# Fitting a nanobody to the protease Prp

The edge and face of a β-sheet can place nonpolar side chains right beside acids and bases. A binder must cover the former without stripping water from the latter and leaving them unpaired. Such a mixed surface confronts a nanobody against Prp, a ribosomal processing cysteine protease from Eubacteriales. All structures and outcomes here are computed predictions, not laboratory measurements.

Target sequence: MIIVEIYRNKMNDIEKFVIRGHSGYARAGSDIVCAAVSSVSQAAVLGLTEVLGLKIGLKIEEDSGFKGSGPYLECILPSDLDSNFREKANILLQTMFLTIKSIEEQYSEYVQILEQEV

Starting nanobody: QVQLVESGGGLVQAGGSLRLSCAASGFTSPISFGYWYRQAPGKEREWVAAITFSDGSTRYADSVKGRFTISRDNAKNTVYLQMNSLKPEDTAVYYCNVVTEVTRRRFDDYWGQGTQVTVSA

The predicted pose of the binder on its target:
């Protein structure tokens, strides 16, 4: 199961996301569900870092947590983002979210999205 | 120091019920997400259920949907798993996992030690 944790502010903007675990669809290298989620999330990270030039909080671990709980990716936006950069970041992050949600709808046995207001 | 204490595991016949508890102590921060995972011998750990503490919304693995219920008690910082209509396939070590909001920008992840559930035919 891939768990996607989405953290939204009171304006419903995405402030942070975490992607963790293995889909269990197939072995590494043949897992199209894992590859799809990874590609979309990496595209969002590159958009934030390389296209917008933002200094994001980024944590990547191959085997996170207790007893091999699987890979872990965490991305958090800067706390002092002005409205122009906030708007552009929202496009990237909302596009990522909607794409992962479409994957969840087709592969609900392998992907689940949870959302928390912060 | 933060601790997660799991309880309620044991041996039960097929068709029976168990209630797991995961009590969180030493927390100075609210829980955001509560999870149950399980691991059968020789298998990878699998996700079972999730609960969002703020609104109580729940998610379940297809294999347990309709039989298991995750719940929480915000006042006690406790996560529960009610397991009904248990099957031999539910035999596993069950792990509690919680995510806490330390700050708006920092969240910590904690795991319990696991509790054994054994379902006999």
């Amino acid at each position: 199961m891939i768990i996607v944790e989405i953290y939204r502010n009171k304006m419903n903007d995405i402030e942070k996301f975490v992607i963790r675990g293995h889909s269990g669809y197939a072995r590494a290298g043949s897992d199209i569900v894992c590859a799809a989620v990874s590609s979309v999330s990496q595209a969002a990270v590159l958009g934030l870092t390389e296209v917008l030039g933002l200094k994001i909080g980024l944590k990547i671990e191959e085997d996170s947590g207790f007893k091999g709980s699987g890979p872990y990716l965490e991305c958090i936006l800067p706390s002092d983002l002005d409205s122009n950069f906030r708007e552009k970041a929202n496009i990237l992050l909302q596009t990522m979210f909607l794409t992962i949600k479409s994957i969840e709808e087709q592969y609900s046995e392998y992907v689940q999205i949870l959302e928390q207001e912060v | 120091q933060v601790q997660l204490v799991e309880s309620g595991g044991g041996l039960v016949q097929a068709g029976g019920s168990l209630r797991l508890s995961c009590a969180a102590s030493g927390f100075t921060s609210p829980i955001s997400f509560g999870y149950w995972y399980r691991q059968a011998p020789g298998k990878e750990r699998e996700w079972v259920a999730a609960i969002t503490f703020s609104d109580g919304s729940t998610r379940y693995a297809d294999s347990v949907k309709g039989r298991f219920t995750i719940s929480r008690d915000n006042a006690k910082n406790t996560v529960y798993l009610q397991m009904n209509s248990l099957k031999p396939e539910d035999t596993a070590v069950y792990y509690c996992n919680v995510v806490t909001e330390v700050t708006r920008r920092r969240f910590d992840d904690y795991w319990g030690q696991g509790t054994q559930v054994t379902v006999s035919a």

Numbering runs sequentially along each chain, without an antibody scheme. Substitutions are always in the binder, and each variant is compared with the template, the best design so far.

## 1. F33->H + T52->M + F107->M

In CDR1, F33 lies against target E5, Y7 and L114 through Q116. T52 in CDR2 grazes that last stretch, while F107 in CDR3 meets target Y7, K16 and V118. The variant is predicted to bind far worse. No reliable pose emerges; losing the phenyl rings may matter, but the substitutions cannot be separated.

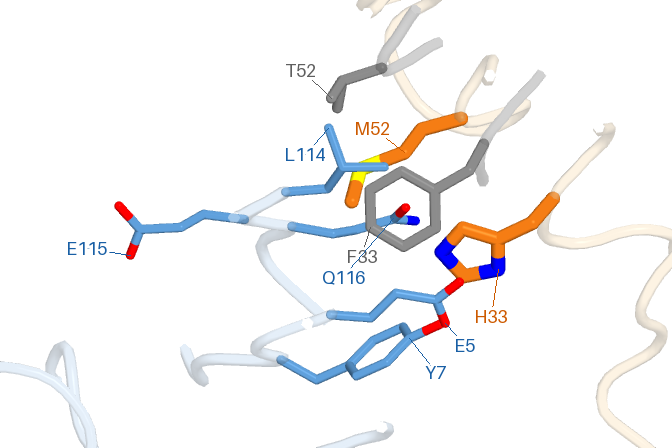
F33->H + T52->M beside target E5, Y7, L114, E115 and Q116, with old side chains gray, new ones orange and target residues blue. Throughout, dashed lines are the polar contacts of just the one model drawn; only those that persist from model to model count as bonds in the text.

## 2. S32->T + Y35->D + S54->A

S32 in CDR1 touches target Q116, and S54 in CDR2 hydrogen-bonds to it. Y35 in CDR1 covers target I3, R20 and L114 and hydrogen-bonds to E5. The combination is computed to be strongly unfavorable. The model cannot place it confidently, perhaps because an acid replaces the ring near target E5.

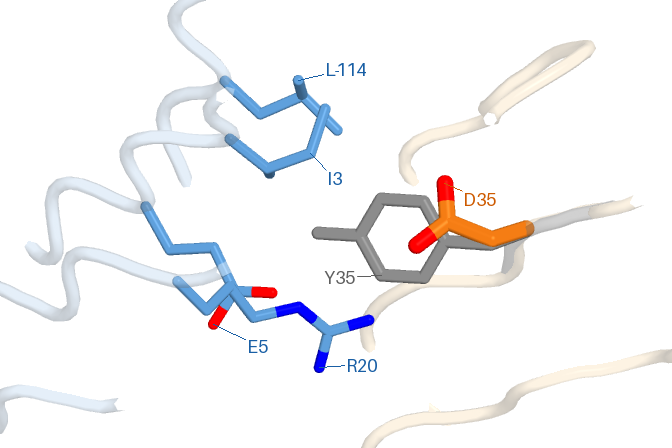
Y35->D, overlaid on the earlier pose, with target I3, E5, R20 and L114.

## 3. F107->T

The CDR3 ring rests on target Y7, K16 and V118. With threonine, the nanobody is predicted to bind better, and it becomes the template. T107 hydrogen-bonds to target K16 and E74, while binder E101 and R104 gain salt bridges to target K16 and E15, respectively. Binder R105 leaves target I76 through P78. A small hydroxyl side chain apparently suits these charged neighbors.

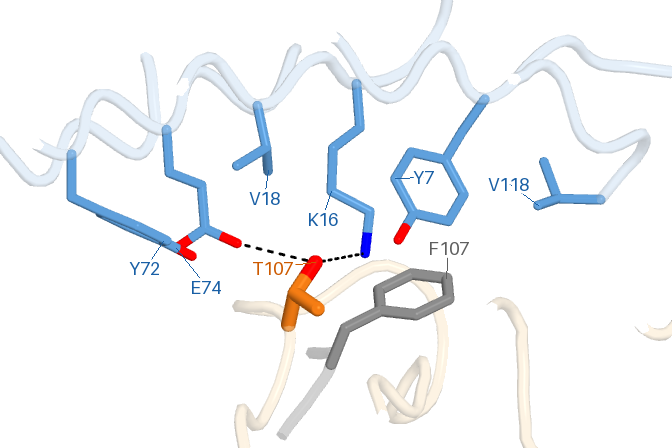
F107->T with target Y7, K16, V18, Y72, E74 and V118.

## 4. F33->L

F33 spans target E5, Y7 and L114 through Q116. Leucine makes a poorer predicted binder. Of those contacts it keeps only E5, suggesting that hydrophobicity alone cannot replace a broad ring reaching across the strands.

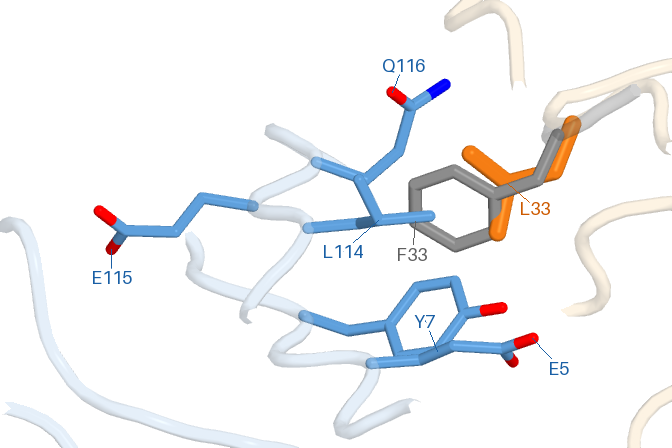
F33->L with target E5, Y7, L114, E115 and Q116.

## 5. R105->L

In CDR3, R105 makes a backbone hydrogen bond to target K16. The substitution is predicted to be beneficial and is kept. L105 preserves that bond and settles against target Y7, E15, K16, I76 and V118. This packing probably outweighs the loss of binder E101's salt bridge. Binder R106 also leaves the like-charged target K59.

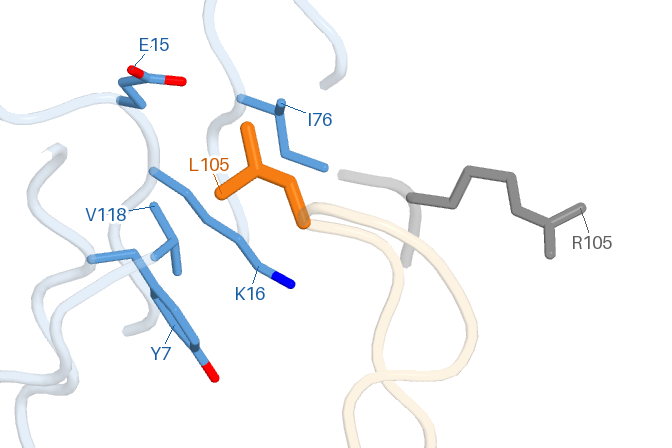
R105->L, with the old binder overlaid on the new pose, beside target Y7, E15, K16, I76 and V118.

## 6. R106->I

Neighboring R106 now has no steady target contact. Isoleucine is predicted to be neutral, so the template stays. It merely brushes target I76, which suggests that a nonpolar side chain adds little without a surface to cover.

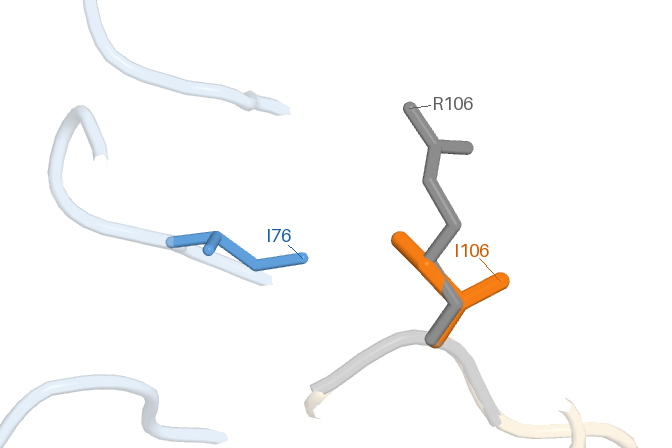
R106->I with target I76.

## 7. L105->Y

L105 sits among target Y7, E15, K16, I76 and V118. By the model, the tyrosine variant is less likely to bind. Y105 exchanges those contacts for a hydrogen bond to target S79. Its larger ring probably fits the leucine site poorly, and new salt bridges elsewhere do not compensate.

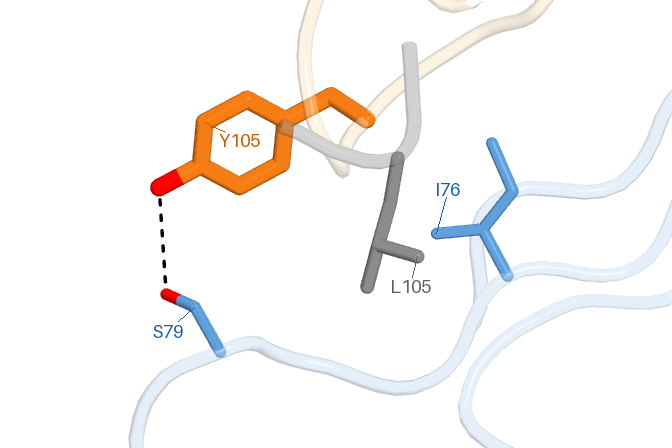
L105->Y, with the old binder overlaid on the new pose, beside target I76 and S79.

## 8. F53->Y + S54->T + R59->Y

In CDR2, F53 grazes target Q116 and S54 hydrogen-bonds to it, while R59 bonds to target Q112 and the I113 backbone. The result is a far poorer predicted binder. Y53 still grazes target Q116, T54 leans on it, and Y59 covers target Q112 and L114. Trading hydrogen bonds for packing may be the cost, though binder L105 also loses its backbone bond.

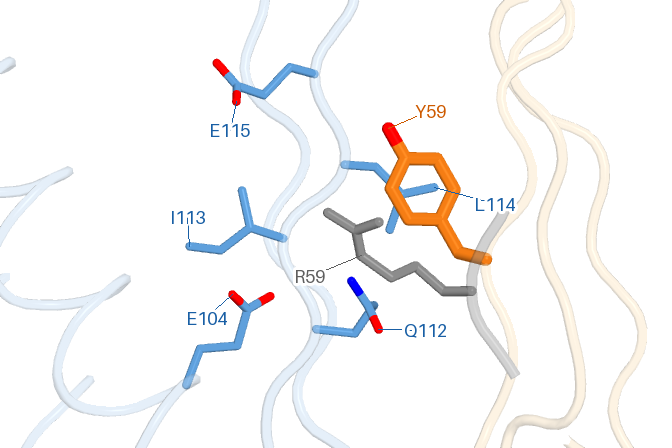
R59->Y with target E104, Q112, I113, L114 and E115.

## 9. A50->F

The methyl group of A50 in CDR2 touches target L114. Phenylalanine is predicted to be highly deleterious. No dependable pose remains, plausibly because a ring cannot fit where alanine already reaches the target.

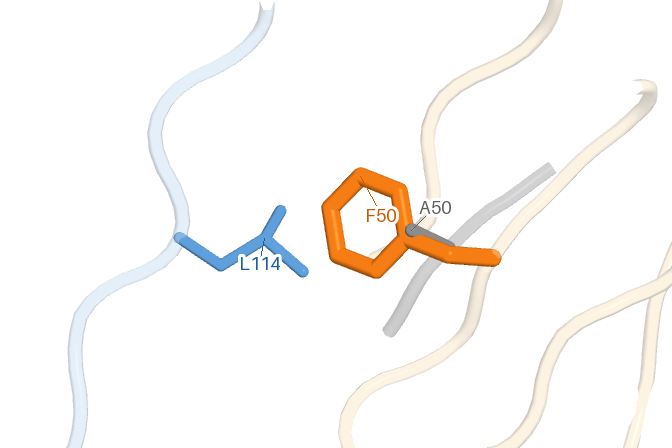
A50->F with target L114.

## 10. S32->N + D55->N + E101->P

S32 contacts target Q116, D55 in CDR2 has no steady partner, and E101 in CDR3 skims target V118. Together the substitutions are computed to be favorable, and all enter the template. N32 keeps the contact, while N55 and P101 make no lasting ones. Binder W111 gains target F66, but binder S54 loses a hydrogen bond and L105 some packing. These contacts do not explain the gain; reduced negative charge or a stiffer CDR3 might.

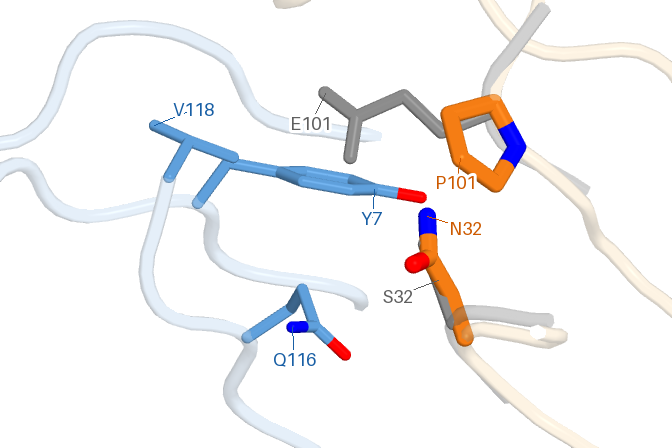
S32->N + E101->P with target Y7, Q116 and V118.

## 11. Y35->E

Y35 lies over target I3, R20 and L114, hydrogen-bonded to E5. With glutamate, the design is predicted to bind far worse. Its pose is uncertain, so any attraction to target R20 seems insufficient to replace the ring and hydroxyl.

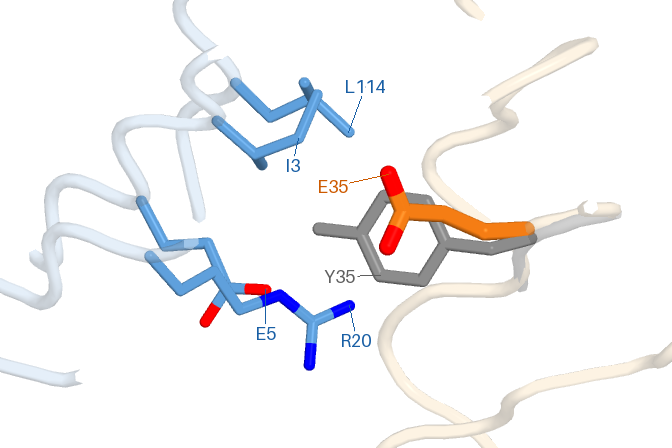
Y35->E, overlaid on the earlier pose, with target I3, E5, R20 and L114.

## 12. R59->S + N97->D + L105->I

R59 hydrogen-bonds to target Q112, and N97 in CDR3 to target R20. L105 contacts target E15, K16, I76 and V118. The model finds this variant much less likely to bind. The pose shifts, S59 scarcely reaches target Q112, and neither D97 nor I105 holds a contact. Any of these losses could contribute.

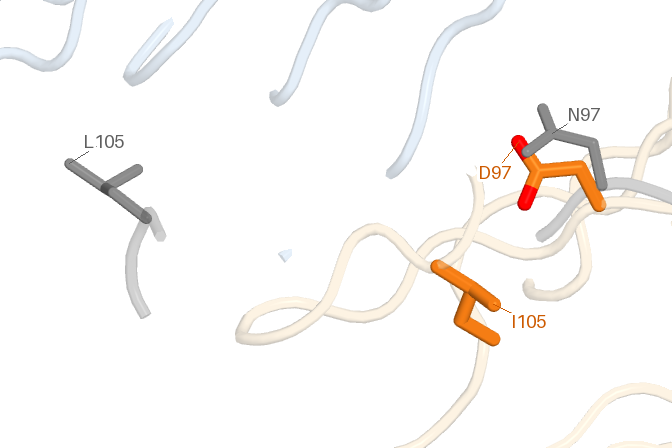
N97->D + L105->I, with the old binder overlaid on the new pose and no target residue close enough to draw.

## 13. T107->N

T107 now rests on target Y7 and hydrogen-bonds to target K16. Asparagine is computed to be strongly unfavorable. In a shifted pose, N107 only brushes target K59, and binder R104 and L105 lose target E15. Polarity alone seems inadequate; threonine's compact, branched shape may position the loop.

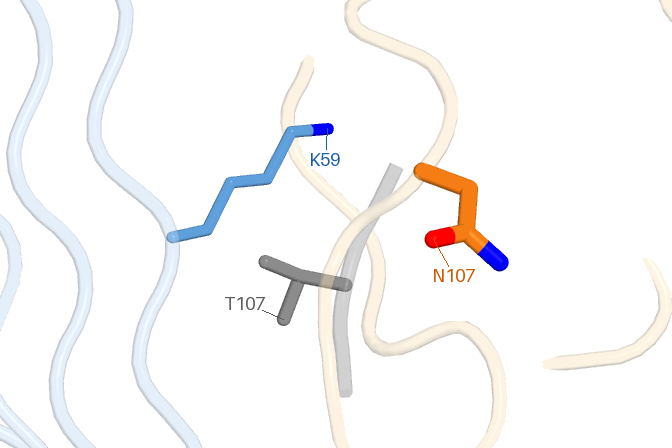
T107->N, with the old binder overlaid on the new pose, beside target K59.

## 14. R104->F

In CDR3, R104 forms a salt bridge with target E15 and lies against target V118. Phenylalanine gives a much poorer predicted binder. It only grazes target E74, suggesting that the charge pair helps anchor the loop.

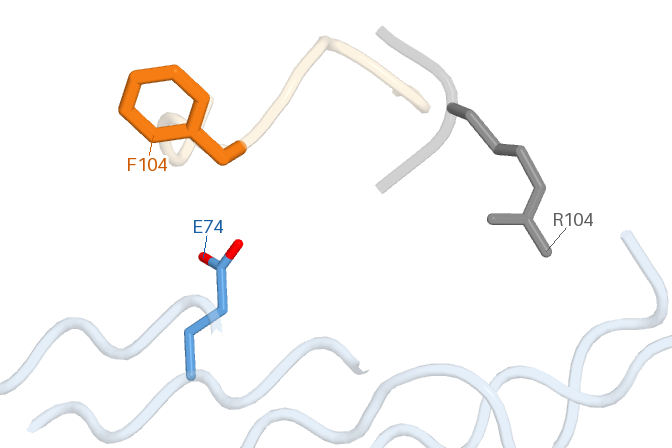
R104->F, with the old binder overlaid on the new pose, beside target E74.

## 15. V99->E + L105->I + R106->L

Within CDR3, V99 skims target E5, Y7 and R20, L105 engages target E15, K16, I76 and V118, and R106 brushes target K16. The set is predicted to be severely deleterious. No trustworthy pose results. An acid near target E5 or altered branching at binder position 105 could be responsible, but neither is isolated.

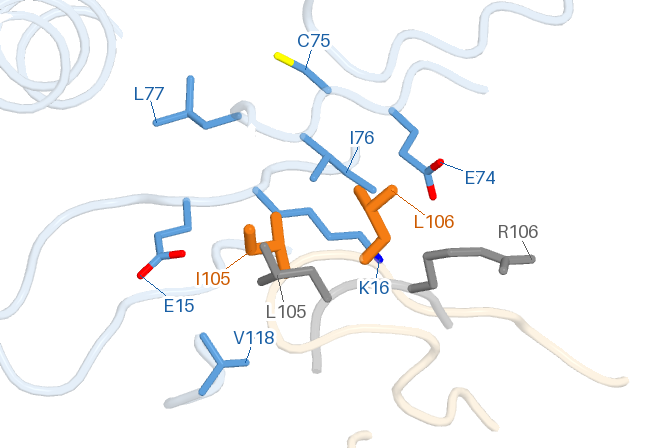
L105->I + R106->L, overlaid on the earlier pose, with target E15, K16, E74, C75, I76, L77 and V118.

## 16. Y35->K

Y35 hydrogen-bonds to target E5 while covering target I3, R20 and L114. The lysine variant is predicted to bind far worse. It cannot be placed reliably. Since both charges fare badly here, the position probably depends on tyrosine's uncharged ring and hydroxyl.

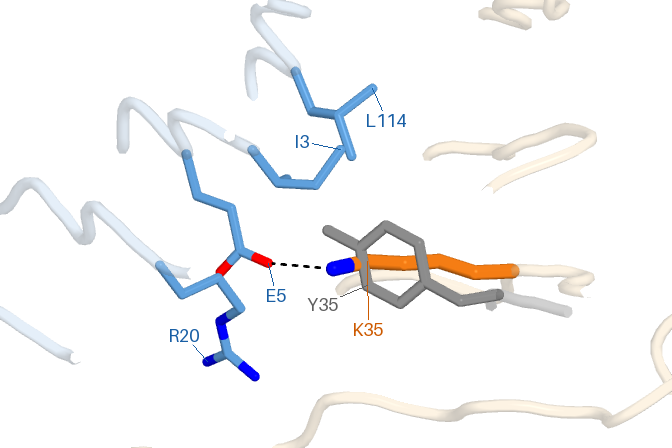
Y35->K with target I3, E5, R20 and L114.

## What this target wants

The best design is variant 10, which carries S32->N + D55->N + E101->P + R105->L + F107->T. It is predicted to bind far better than the start, with a confidently modelled interface.

Final nanobody: QVQLVESGGGLVQAGGSLRLSCAASGFTSPINFGYWYRQAPGKEREWVAAITFSNGSTRYADSVKGRFTISRDNAKNTVYLQMNSLKPEDTAVYYCNVVTPVTRLRTDDYWGQGTQVTVSA

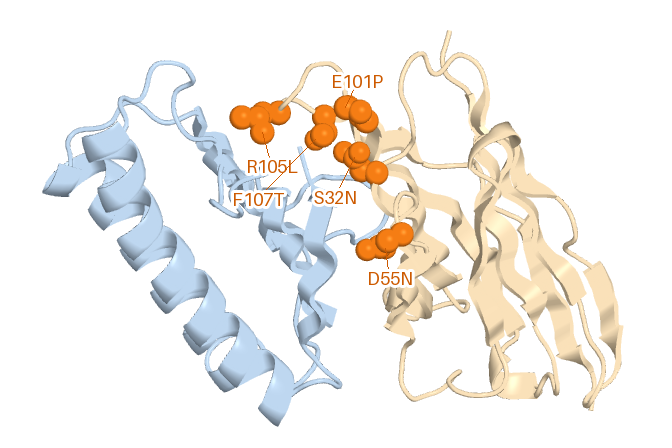
The final complex, with the target pale blue, the binder pale orange and side chains that differ from the start as orange spheres.

Across the strands, the predictions favor aromatic F33 and Y35 and a small A50, all meeting target L114. Framework W47 covers target M1, I3 and Q112, while binder R45, Y95 and W111 meet the target's F66 to S69 loop, although these positions were never varied. Polar partners complete this surface: binder R59 for target Q112, and binder N97 and D109 for target R20.

In CDR3, the predictions favor a positive R104 opposite target E15, an aliphatic L105 against target I76 and V118, and a compact, hydroxyl-bearing T107 beside target K16. Binder position 106 appears more tolerant. They disfavor charge at binder position 35, leucine at 33, bulk at 50, aromatic rings at 104 or 105, and asparagine at 107.